# CDR Contacts of a Nanobody on a UPF0102 Family Protein

## The starting design and its footprint

The target was the UPF0102 protein SAMN05192585_1197 from Eubacteriales, possibly a single domain of it. The binder was a nanobody, and both chains are numbered sequentially.

Target sequence: MRETGNKGEGYAAEYLKNNGYNTLARNYSSRYGEVDIIASKDEFIVFVEVKTRNSRCAYSPREAVDIAKMRKITKTALCYLQEHPSTLQPRFDVIEIVTKANEPFSVLSCDHIINAFDSVL

Starting nanobody sequence: QVQLQESGGGLVQAGGSLRLSCAASGRTDDVLTMGWFRQAPGKEREFVAAVITQVGNTYNADSVKGRFTISRDNAKNTVSLQMNSLKPEDTAVYYCAANEGLSLRLSSYDYWGQGTQVTVSS

In silico complex, binder last:
Amino acid sequence: MRETGNKGEGYAAEYLKNNGYNTLARNYSSRYGEVDIIASKDEFIVFVEVKTRNSRCAYSPREAVDIAKMRKITKTALCYLQEHPSTLQPRFDVIEIVTKANEPFSVLSCDHIINAFDSVL
Amino acid sequence: QVQLQESGGGLVQAGGSLRLSCAASGRTDDVLTMGWFRQAPGKEREFVAAVITQVGNTYNADSVKGRFTISRDNAKNTVSLQMNSLKPEDTAVYYCAANEGLSLRLSSYDYWGQGTQVTVSS
Repeated sequence: MRETGNKGEGYAAEYLKNNGYNTLARNYSSRYGEVDIIASKDEFIVFVEVKTRNSRCAYSPREAVDIAKMRKITKTALCYLQEHPSTLQPRFDVIEIVTKANEPFSVLSCDHIINAFDSVL
Repeated sequence: QVQLQESGGGLVQAGGSLRLSCAASGRTDDVLTMGWFRQAPGKEREFVAAVITQVGNTYNADSVKGRFTISRDNAKNTVSLQMNSLKPEDTAVYYCAANEGLSLRLSSYDYWGQGTQVTVSS
């Protein structure tokens, strides 16, 4: 349900802070879609999609972000950059979180995939 | 599908200025980023400057920051590079490039012009 996804996003946001990222926005919405986390580090402004899955998924949860989702994220990033001009280079990342099935939120793994996809219209 | 044509190159004295232009034609609706790269003899092609065409955010390599200014002309699908305080080390072939994404990495640019020579004499 959305509660698990919200806790995954919170976990991912804290993970990013602990790794030196400055959070600029969470759940940023546009008429095209939304971006889960927008953060900055070094020369990058990073648009992050958080994918949370439970451990009962026996196969790899590493499905690529599909083209339609990439387009929505790209258009929403353009909206953000229009509202918040930045000299930082755009980058698109994915954070994959696997949790224990049938238990209170408990993270088994957190994988930060840098440059997970190129933006596309 | 997208064609890029550079203009404005030439020979200039050190300390002088040049303005390069790049006109995009064809299926330009999908282009998000346009920019300039340069390649000196015996060197790898390097990033110079870029602009996100729809929003106007610009980016400059450190070596040209403060001297080069990239801009766009909304009317003509044209991007220009104003080059001031030119130095002999700016001598290179300058290539216009276009990217259907927002990445500034060399490998992300899909379309390239033929290049225009800039020569800065001491």

Structures and rankings alike were computed, and no experiment stands behind them.

The modelled nanobody lay across a helix, a neighboring strand and the loops beside them. From CDR1, binder L32 rested on target L78 and L121. In CDR2, binder V55 met target Q82, the side chain of binder N57 hydrogen-bonded to the backbone of target S86, and binder Y59 covered target T87, L88, Q89 and P90 while its side chain hydrogen-bonded to the L88 backbone. In CDR3, binder L102 sat among target L78, P90, F92 and S119, and its own backbone hydrogen-bonded to S119. Binder L104 lay on target Q89, and binder R105 formed a salt bridge with target D118. Each step below mutated the parent sequence, meaning the best design so far.

## The CDR2 tyrosine and the neighboring loops

The first step combined Y to N at position 59 with R to S at position 105. The double mutant was less likely to bind, by the model, and the parent sequence was kept. Y59 had covered target T87 to P90, and R105 had paired with target D118; neither replacement was placed confidently. Asparagine has no aromatic ring and serine no charge, so both contacts were probably weakened, though their shares cannot be separated.

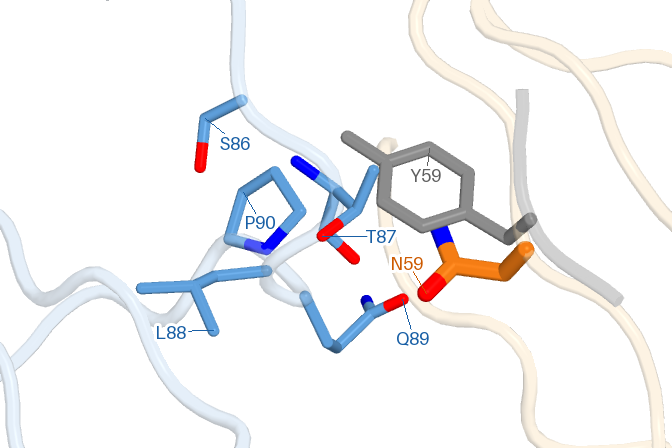
Y to N at position 59, with the old side chain in gray, the new one in orange and target residues S86, T87, L88, Q89 and P90 in blue. The close-ups each come from a single predicted structure, whose polar contacts are dashed; the text counts only contacts that most of the models share.

The next step joined T to I at position 28, V to T at position 55 and G to P at position 101. It ranked worse than the parent sequence, which stayed in place. V55 had rested on target Q82, G101 had only grazed target S119, and T28 had no lasting contact. The mutant's pose was too uncertain to show new contacts. A plausible factor was the more polar threonine at position 55, but proline's rigidity at 101 may have mattered as much.

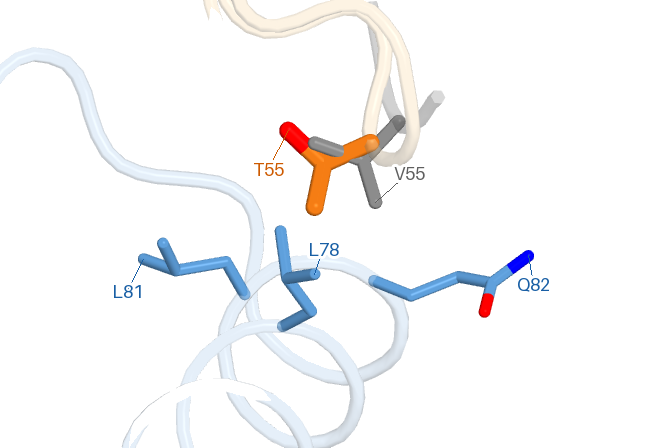
V to T at position 55, laid onto the earlier design's pose, near target residues L78, L81 and Q82.

D to R at position 30, N to D at position 57 and L to G at position 102 were then introduced together. The combination was predicted to be damaging and was not carried forward. In the parent sequence, L102 filled a largely nonpolar site formed by target L78, P90, F92 and S119, N57 held the backbone of target S86, and D30 lightly touched target L121. No reliable pose remained. Glycine has no side chain to fill the leucine's place, which may explain part of the loss.

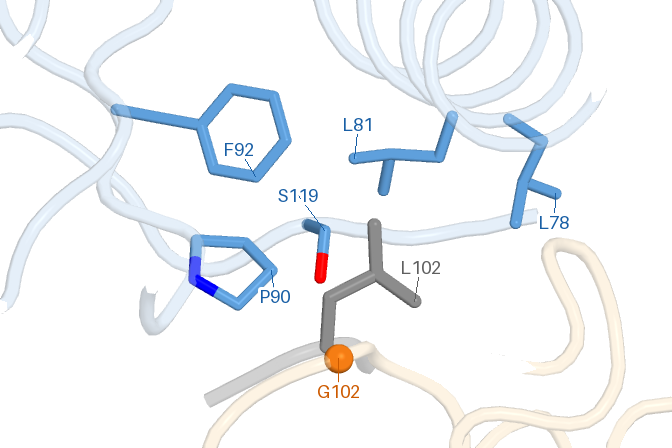
L to G at position 102, laid onto the earlier design's pose, near target residues L78, L81, P90, F92 and S119.

## CDR3 beside the N115 to S119 loop

The following step carried D to L at position 30, E to Q at position 100 and S to R at position 103. It was predicted to be tolerated, ranking level with the parent sequence, which was retained. The side chain of R103 gained hydrogen bonds to the backbones of target N115 and F117 and a salt bridge with target D118, where S103 had only brushed target S119. Meanwhile binder R105 lost its own bridge to D118. One arginine seems to have taken over the other's acidic partner, which would leave little net gain. L30 lost the faint contact with target L121, and Q100 kept only light ones.

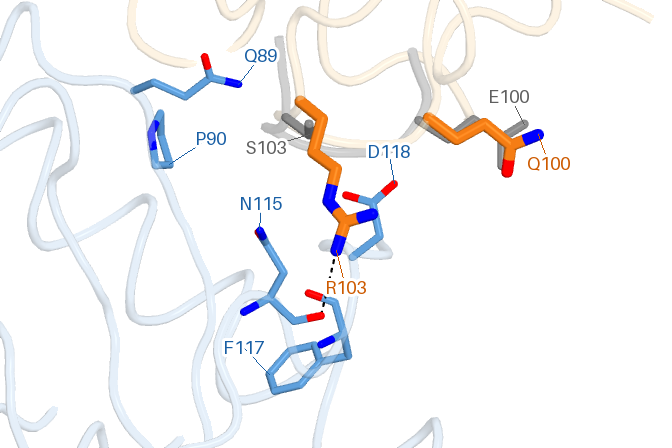
S to R at position 103 and E to Q at position 100, near target residues Q89, P90, N115, F117 and D118.

Y to F at position 59 was next paired with L to D at position 102. The pair was inferior by the score, and the parent sequence stood. Phenylalanine keeps the ring of Y59 but not the hydroxyl group, while aspartate puts a negative charge where L102 had met target L78, P90 and F92. Neither new side chain was confidently placed. The charge in nonpolar surroundings is the likelier problem, although the pairing leaves this unproven.

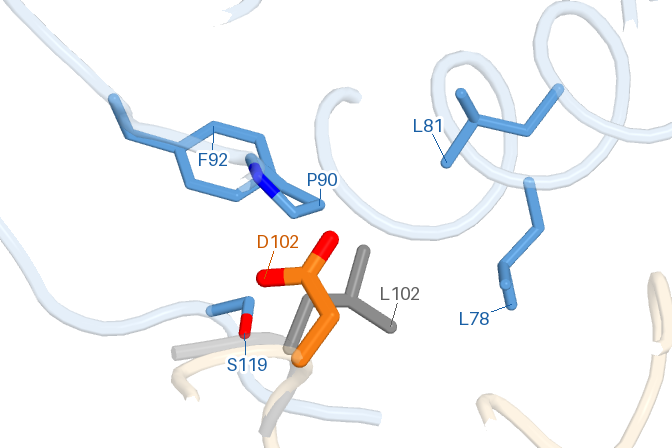
L to D at position 102, laid onto the earlier design's pose, near target residues L78, L81, P90, F92 and S119.

Three mutations followed: V to R at position 55, N to I at position 57 and L to R at position 102. Together they were expected to reduce affinity, and the parent sequence was unchanged. They replaced V55 on target Q82, the N57 side-chain hydrogen bond to the S86 backbone, and L102 in its nonpolar site, and the modelled pose became unreliable. Isoleucine cannot form the asparagine's hydrogen bond, and arginine at 102 again brings charge to a site occupied by leucine.

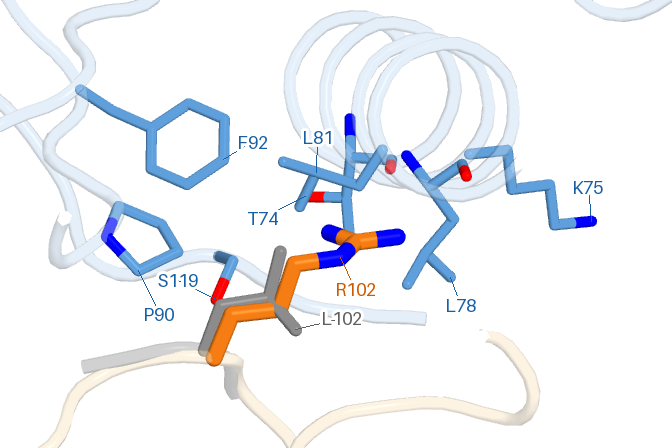
L to R at position 102, laid onto the earlier design's pose, near target residues T74, K75, L78, L81, P90, F92 and S119.

## CDR2 along the target helix

The next step combined Q to R at position 54, V to I at position 55 and E to V at position 100. It was more likely to bind, by the model, and all three mutations entered the parent sequence. R54 now lay against target L121, where Q54 had lightly touched target L78, and I55 reached target L81 as well as Q82. V100 kept only a slight contact with target S119. The gain came despite the loss of L32's contact with target L78 and of the side-chain hydrogen bonds from N57 to S86 and Y59 to L88. Isoleucine's larger nonpolar side chain may have helped on the helix, but no single mutation can be credited.

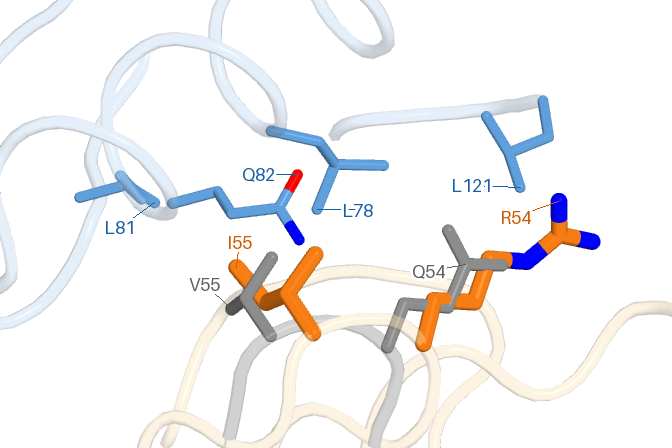
V to I at position 55 and Q to R at position 54, near target residues L78, L81, Q82 and L121.

D to S at position 30 and S to G at position 103 were tested on this new parent sequence. The pair ranked worse and was dropped. D30 had no lasting target contact, and S103 only grazed target P90, so the lost contacts do not explain the result. Glycine's added backbone freedom in CDR3 is one possible cause.

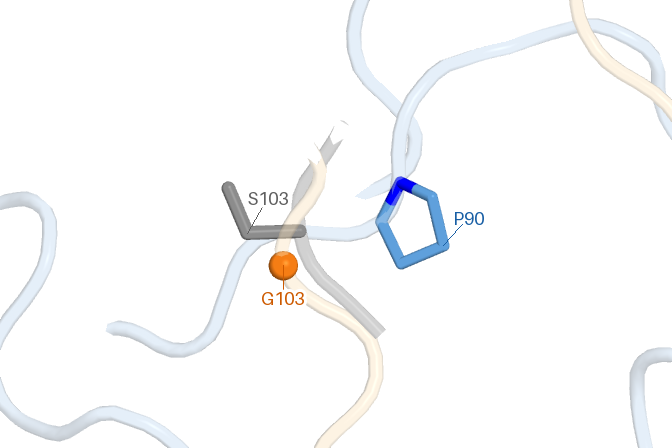
S to G at position 103, near target residue P90.

## The CDR3 tip at D118 and S119

T to V at position 33 and G to M at position 101 came next. The pair was predicted to be strongly advantageous, and both mutations were carried forward. M101 packed against target D118, where G101 had barely met target S119. Binder L102 added target T74 to its contacts and gained a second backbone hydrogen bond with S119, though its side chain no longer packed there. R105 gave up its salt bridge with D118 and now rested on target N115. Methionine offers a long side chain where glycine has none, a likely source of the new contact. Position 33 touched no target residue before or after, so its share is unknown.

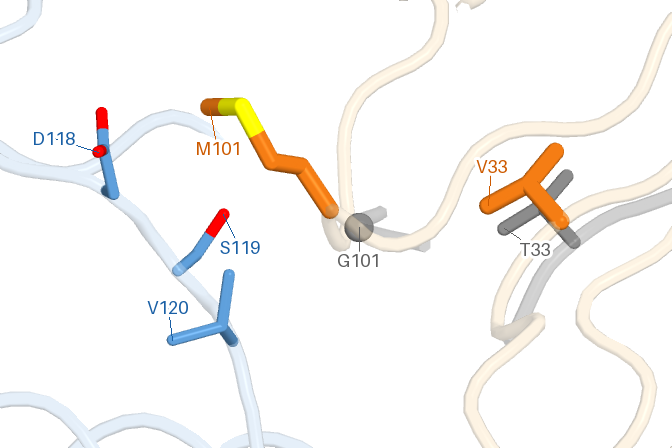
G to M at position 101 and T to V at position 33, near target residues D118, S119 and V120.

The new parent sequence then received I to T at position 55, L to A at position 102 and L to E at position 104. This set was predicted to be severely damaging and was rejected. It altered I55 on target L81 and Q82, L102 among target T74, L78, P90 and F92, and L104 on target Q89, and no dependable pose was left. All three changes reduced nonpolar bulk or added polarity, which fits the large drop without ranking the culprits.

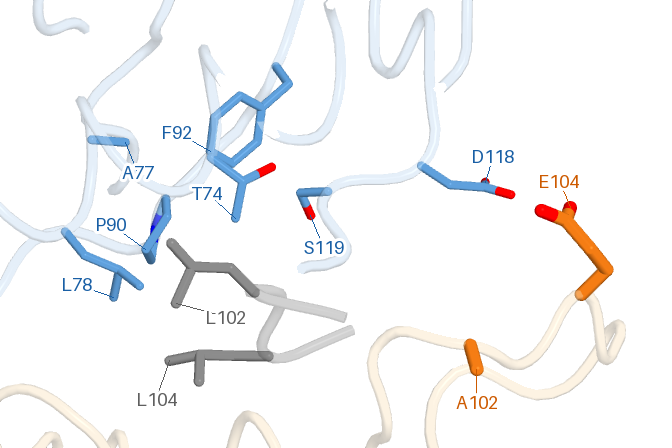
L to A at position 102 and L to E at position 104, laid onto the earlier design's pose, near target residues T74, A77, L78, P90, F92, D118 and S119.

Y to E at position 59, L to F at position 102 and L to F at position 104 formed the next set. It ranked far worse, so the parent sequence held. Y59 had still covered target T87 and L88, and glutamate replaced its ring with a charge. Phenylalanine remained nonpolar at 102 and 104 but is bulkier and more rigid than leucine, so it may have fitted poorly. The pose was too uncertain to tell which change mattered most.

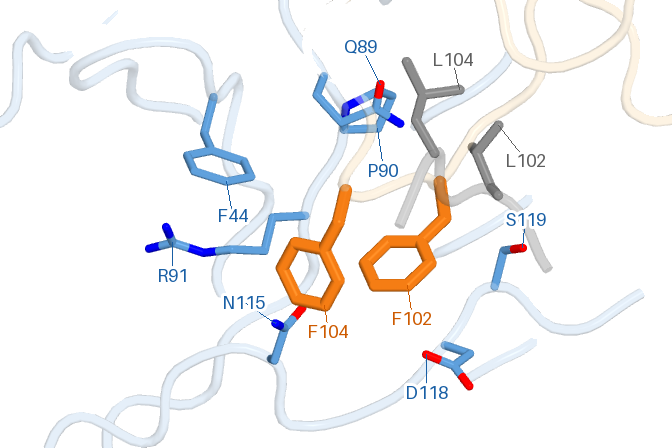
L to F at positions 102 and 104, near target residues F44, Q89, P90, R91, N115, D118 and S119.

## CDR2 and CDR3 acting together

The next step returned R to Q at position 54 and M to G at position 101, and added L to F at position 104. It was far inferior by the score and was not adopted. Q54 merely grazed target L78 and L121, and G101 slipped from packing on target D118 to a faint touch on S119. F104 kept target Q89 and gained P90, yet binder L102 lost one of its backbone hydrogen bonds with S119. The loss of two longer side chains probably outweighed the added ring contact.

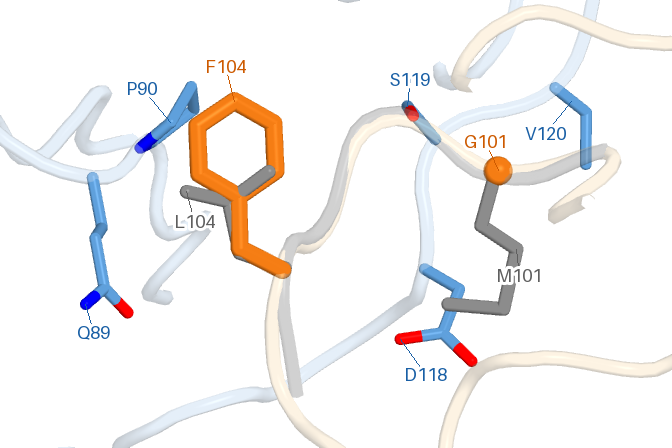
L to F at position 104 and M to G at position 101, near target residues Q89, P90, D118, S119 and V120.

N to R at position 57 was then joined to M to A at position 101. The double mutant was less likely to bind, by the model, and the parent sequence remained. N57's side chain had hydrogen-bonded to the backbone of target L81; R57 kept that bond, added one to S86 and packed on target P85. A101 still met D118, but L102 lost its contact with target T74. The extra contacts at 57 therefore did not bring a better ranking, and the smaller alanine may have been part of the cost.

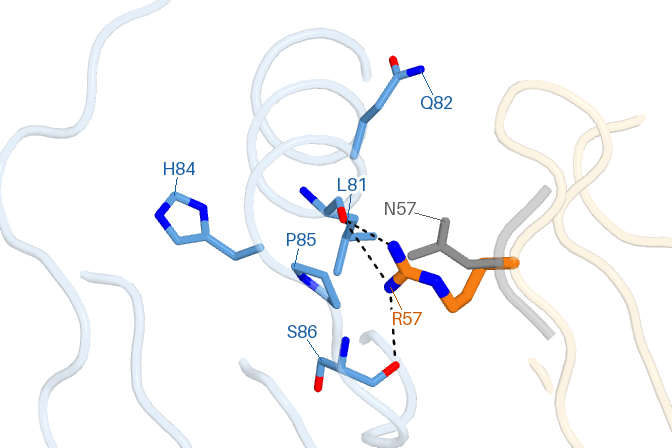
N to R at position 57, near target residues L81, Q82, H84, P85 and S86.

R to N at position 54, M to A at position 101 and R to K at position 105 were combined next. The set was expected to reduce affinity greatly and was discarded. N54 lost the packing on target L121, A101 only skimmed target D118 and S119, and K105 kept a faint contact with target N115 in place of the arginine's firmer one. L102 also lost target T74 and one backbone hydrogen bond with S119. Shorter side chains at 54 and 101 plausibly contributed, while lysine shows that positive charge alone did not preserve the contact at 105.

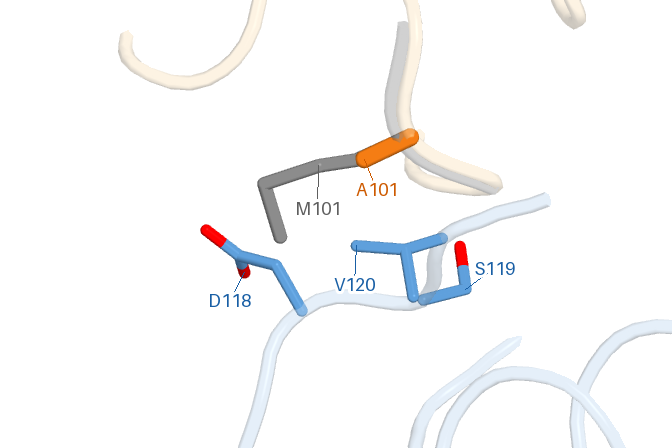
M to A at position 101, near target residues D118, S119 and V120.

L to I at position 32 was paired with S to R at position 103. The pair ranked much worse, leaving the parent sequence as it was. I32 still rested on target L121, and R103 made only slight contacts with target Q89 and D118, without the salt bridge seen in the earlier background. L104 moved from target Q89 to P90, and L102 lost target T74 and a backbone hydrogen bond with S119. The larger, charged arginine may have disturbed CDR3, but the contacts do not settle the cause.

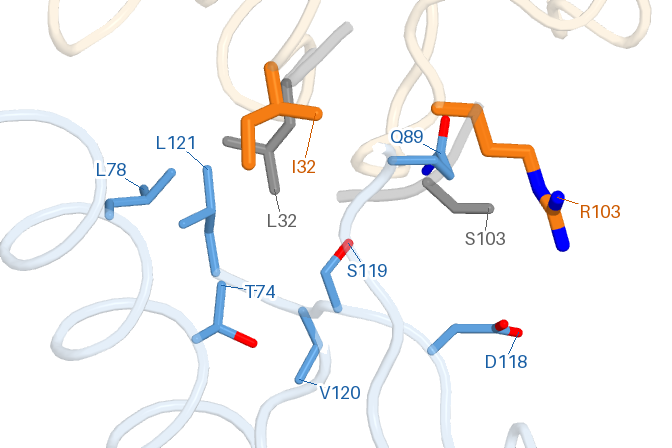
L to I at position 32 and S to R at position 103, near target residues T74, L78, Q89, D118, S119, V120 and L121.

L to Y at position 102 and R to S at position 105 were introduced together. They were predicted to be highly damaging and were not kept. L102 had met target T74, L78, P90 and F92, and R105 had packed on target N115; neither replacement had a trustworthy position. Tyrosine brings a larger, partly polar ring to the leucine site, a probable but unisolated source of trouble.

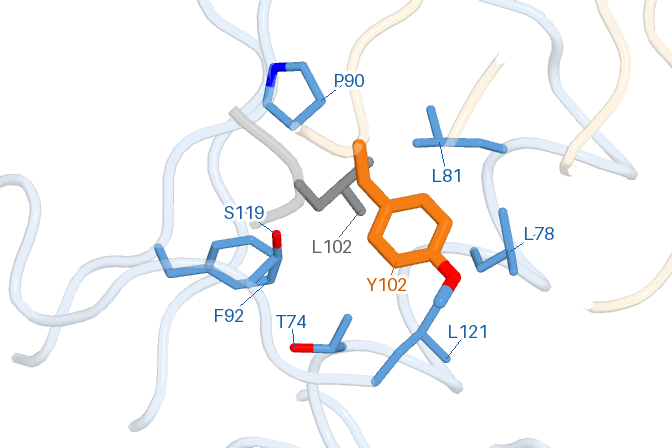
L to Y at position 102, near target residues T74, L78, L81, P90, F92, S119 and L121.

The next set comprised I to F at position 55, Y to T at position 59 and S to K at position 103. Its predicted ranking fell sharply, and the parent sequence was retained. I55 had packed on target L81 and Q82, Y59 on target T87 and L88, and S103 had just touched S119. No confident placement survived. Threonine lacks the tyrosine's ring, a likely loss at 59, while the effects of F55 and K103 remain unresolved.

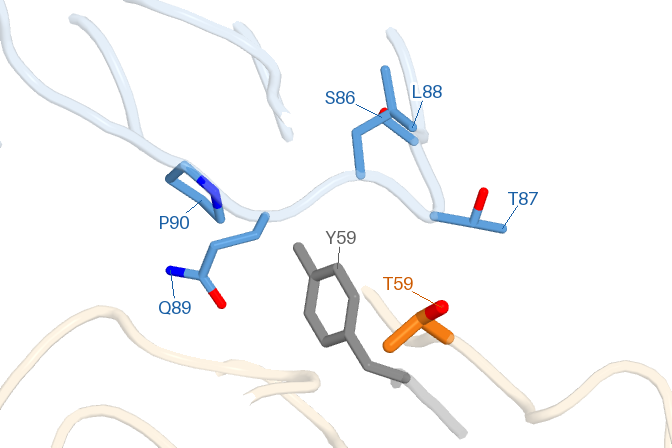
Y to T at position 59, near target residues S86, T87, L88, Q89 and P90.

M to F at position 101 and L to M at position 104 were also tried together. The pair was far less likely to bind, by the model, and neither mutation was adopted. F101 still packed on target D118 and M104 on target Q89, but L102 lost target T74 and one backbone hydrogen bond with S119. Different side-chain shapes may have shifted CDR3, although the direct contacts alone do not explain so large a fall.

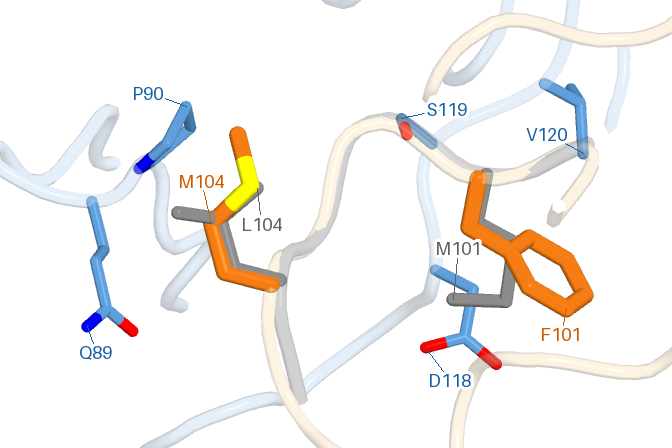
M to F at position 101 and L to M at position 104, near target residues Q89, P90, D118, S119 and V120.

## The resulting interface

The best-ranked design was the parent sequence left by these comparisons. It differed from the start by T33V, Q54R, V55I, E100V and M101 in place of G101, and it ranked far better than the start, with moderate confidence in its modelled interface.

Final nanobody sequence: QVQLQESGGGLVQAGGSLRLSCAASGRTDDVLVMGWFRQAPGKEREFVAAVITRIGNTYNADSVKGRFTISRDNAKNTVSLQMNSLKPEDTAVYYCAANVMLSLRLSSYDYWGQGTQVTVSS

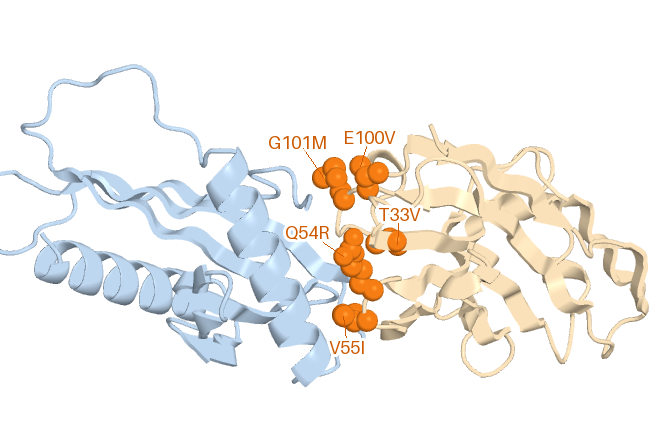
The whole final complex, with the target in pale blue, the binder in pale orange and the side chains that differ from the start as orange spheres.

## What this surface favors in a binder

The predictions favored a nonpolar side chain of leucine's size at binder position 102, facing target T74, L78, P90 and F92. Small, charged and aromatic replacements all ranked worse there, always alongside other mutations. Leucine at 104, against target Q89, was also favored over glutamate, phenylalanine and methionine, with the same reservation.

In CDR2, the model favored isoleucine at 55 on target L81 and Q82, and tyrosine at 59 on target T87 and L88. The ring at 59 appeared more important than its hydrogen bond, since the design improved after that bond was lost; the F59 result was clouded by L102D. Arginine at 54 and asparagine at 57 belonged to the best combination, and their tested replacements ranked worse.

At the CDR3 tip, methionine at 101 was favored beside target D118 over glycine, alanine and phenylalanine, and arginine at 105 over serine and lysine, though no mutation was tested alone. Position 103 offered no predicted gain from added positive charge. For this surface, the predictions advise against charge or lost bulk at 102, against losing the ring at 59, and against judging a mutation by its new contacts alone: several variants kept or gained contacts at the mutated site while the L102 contacts weakened and the ranking fell.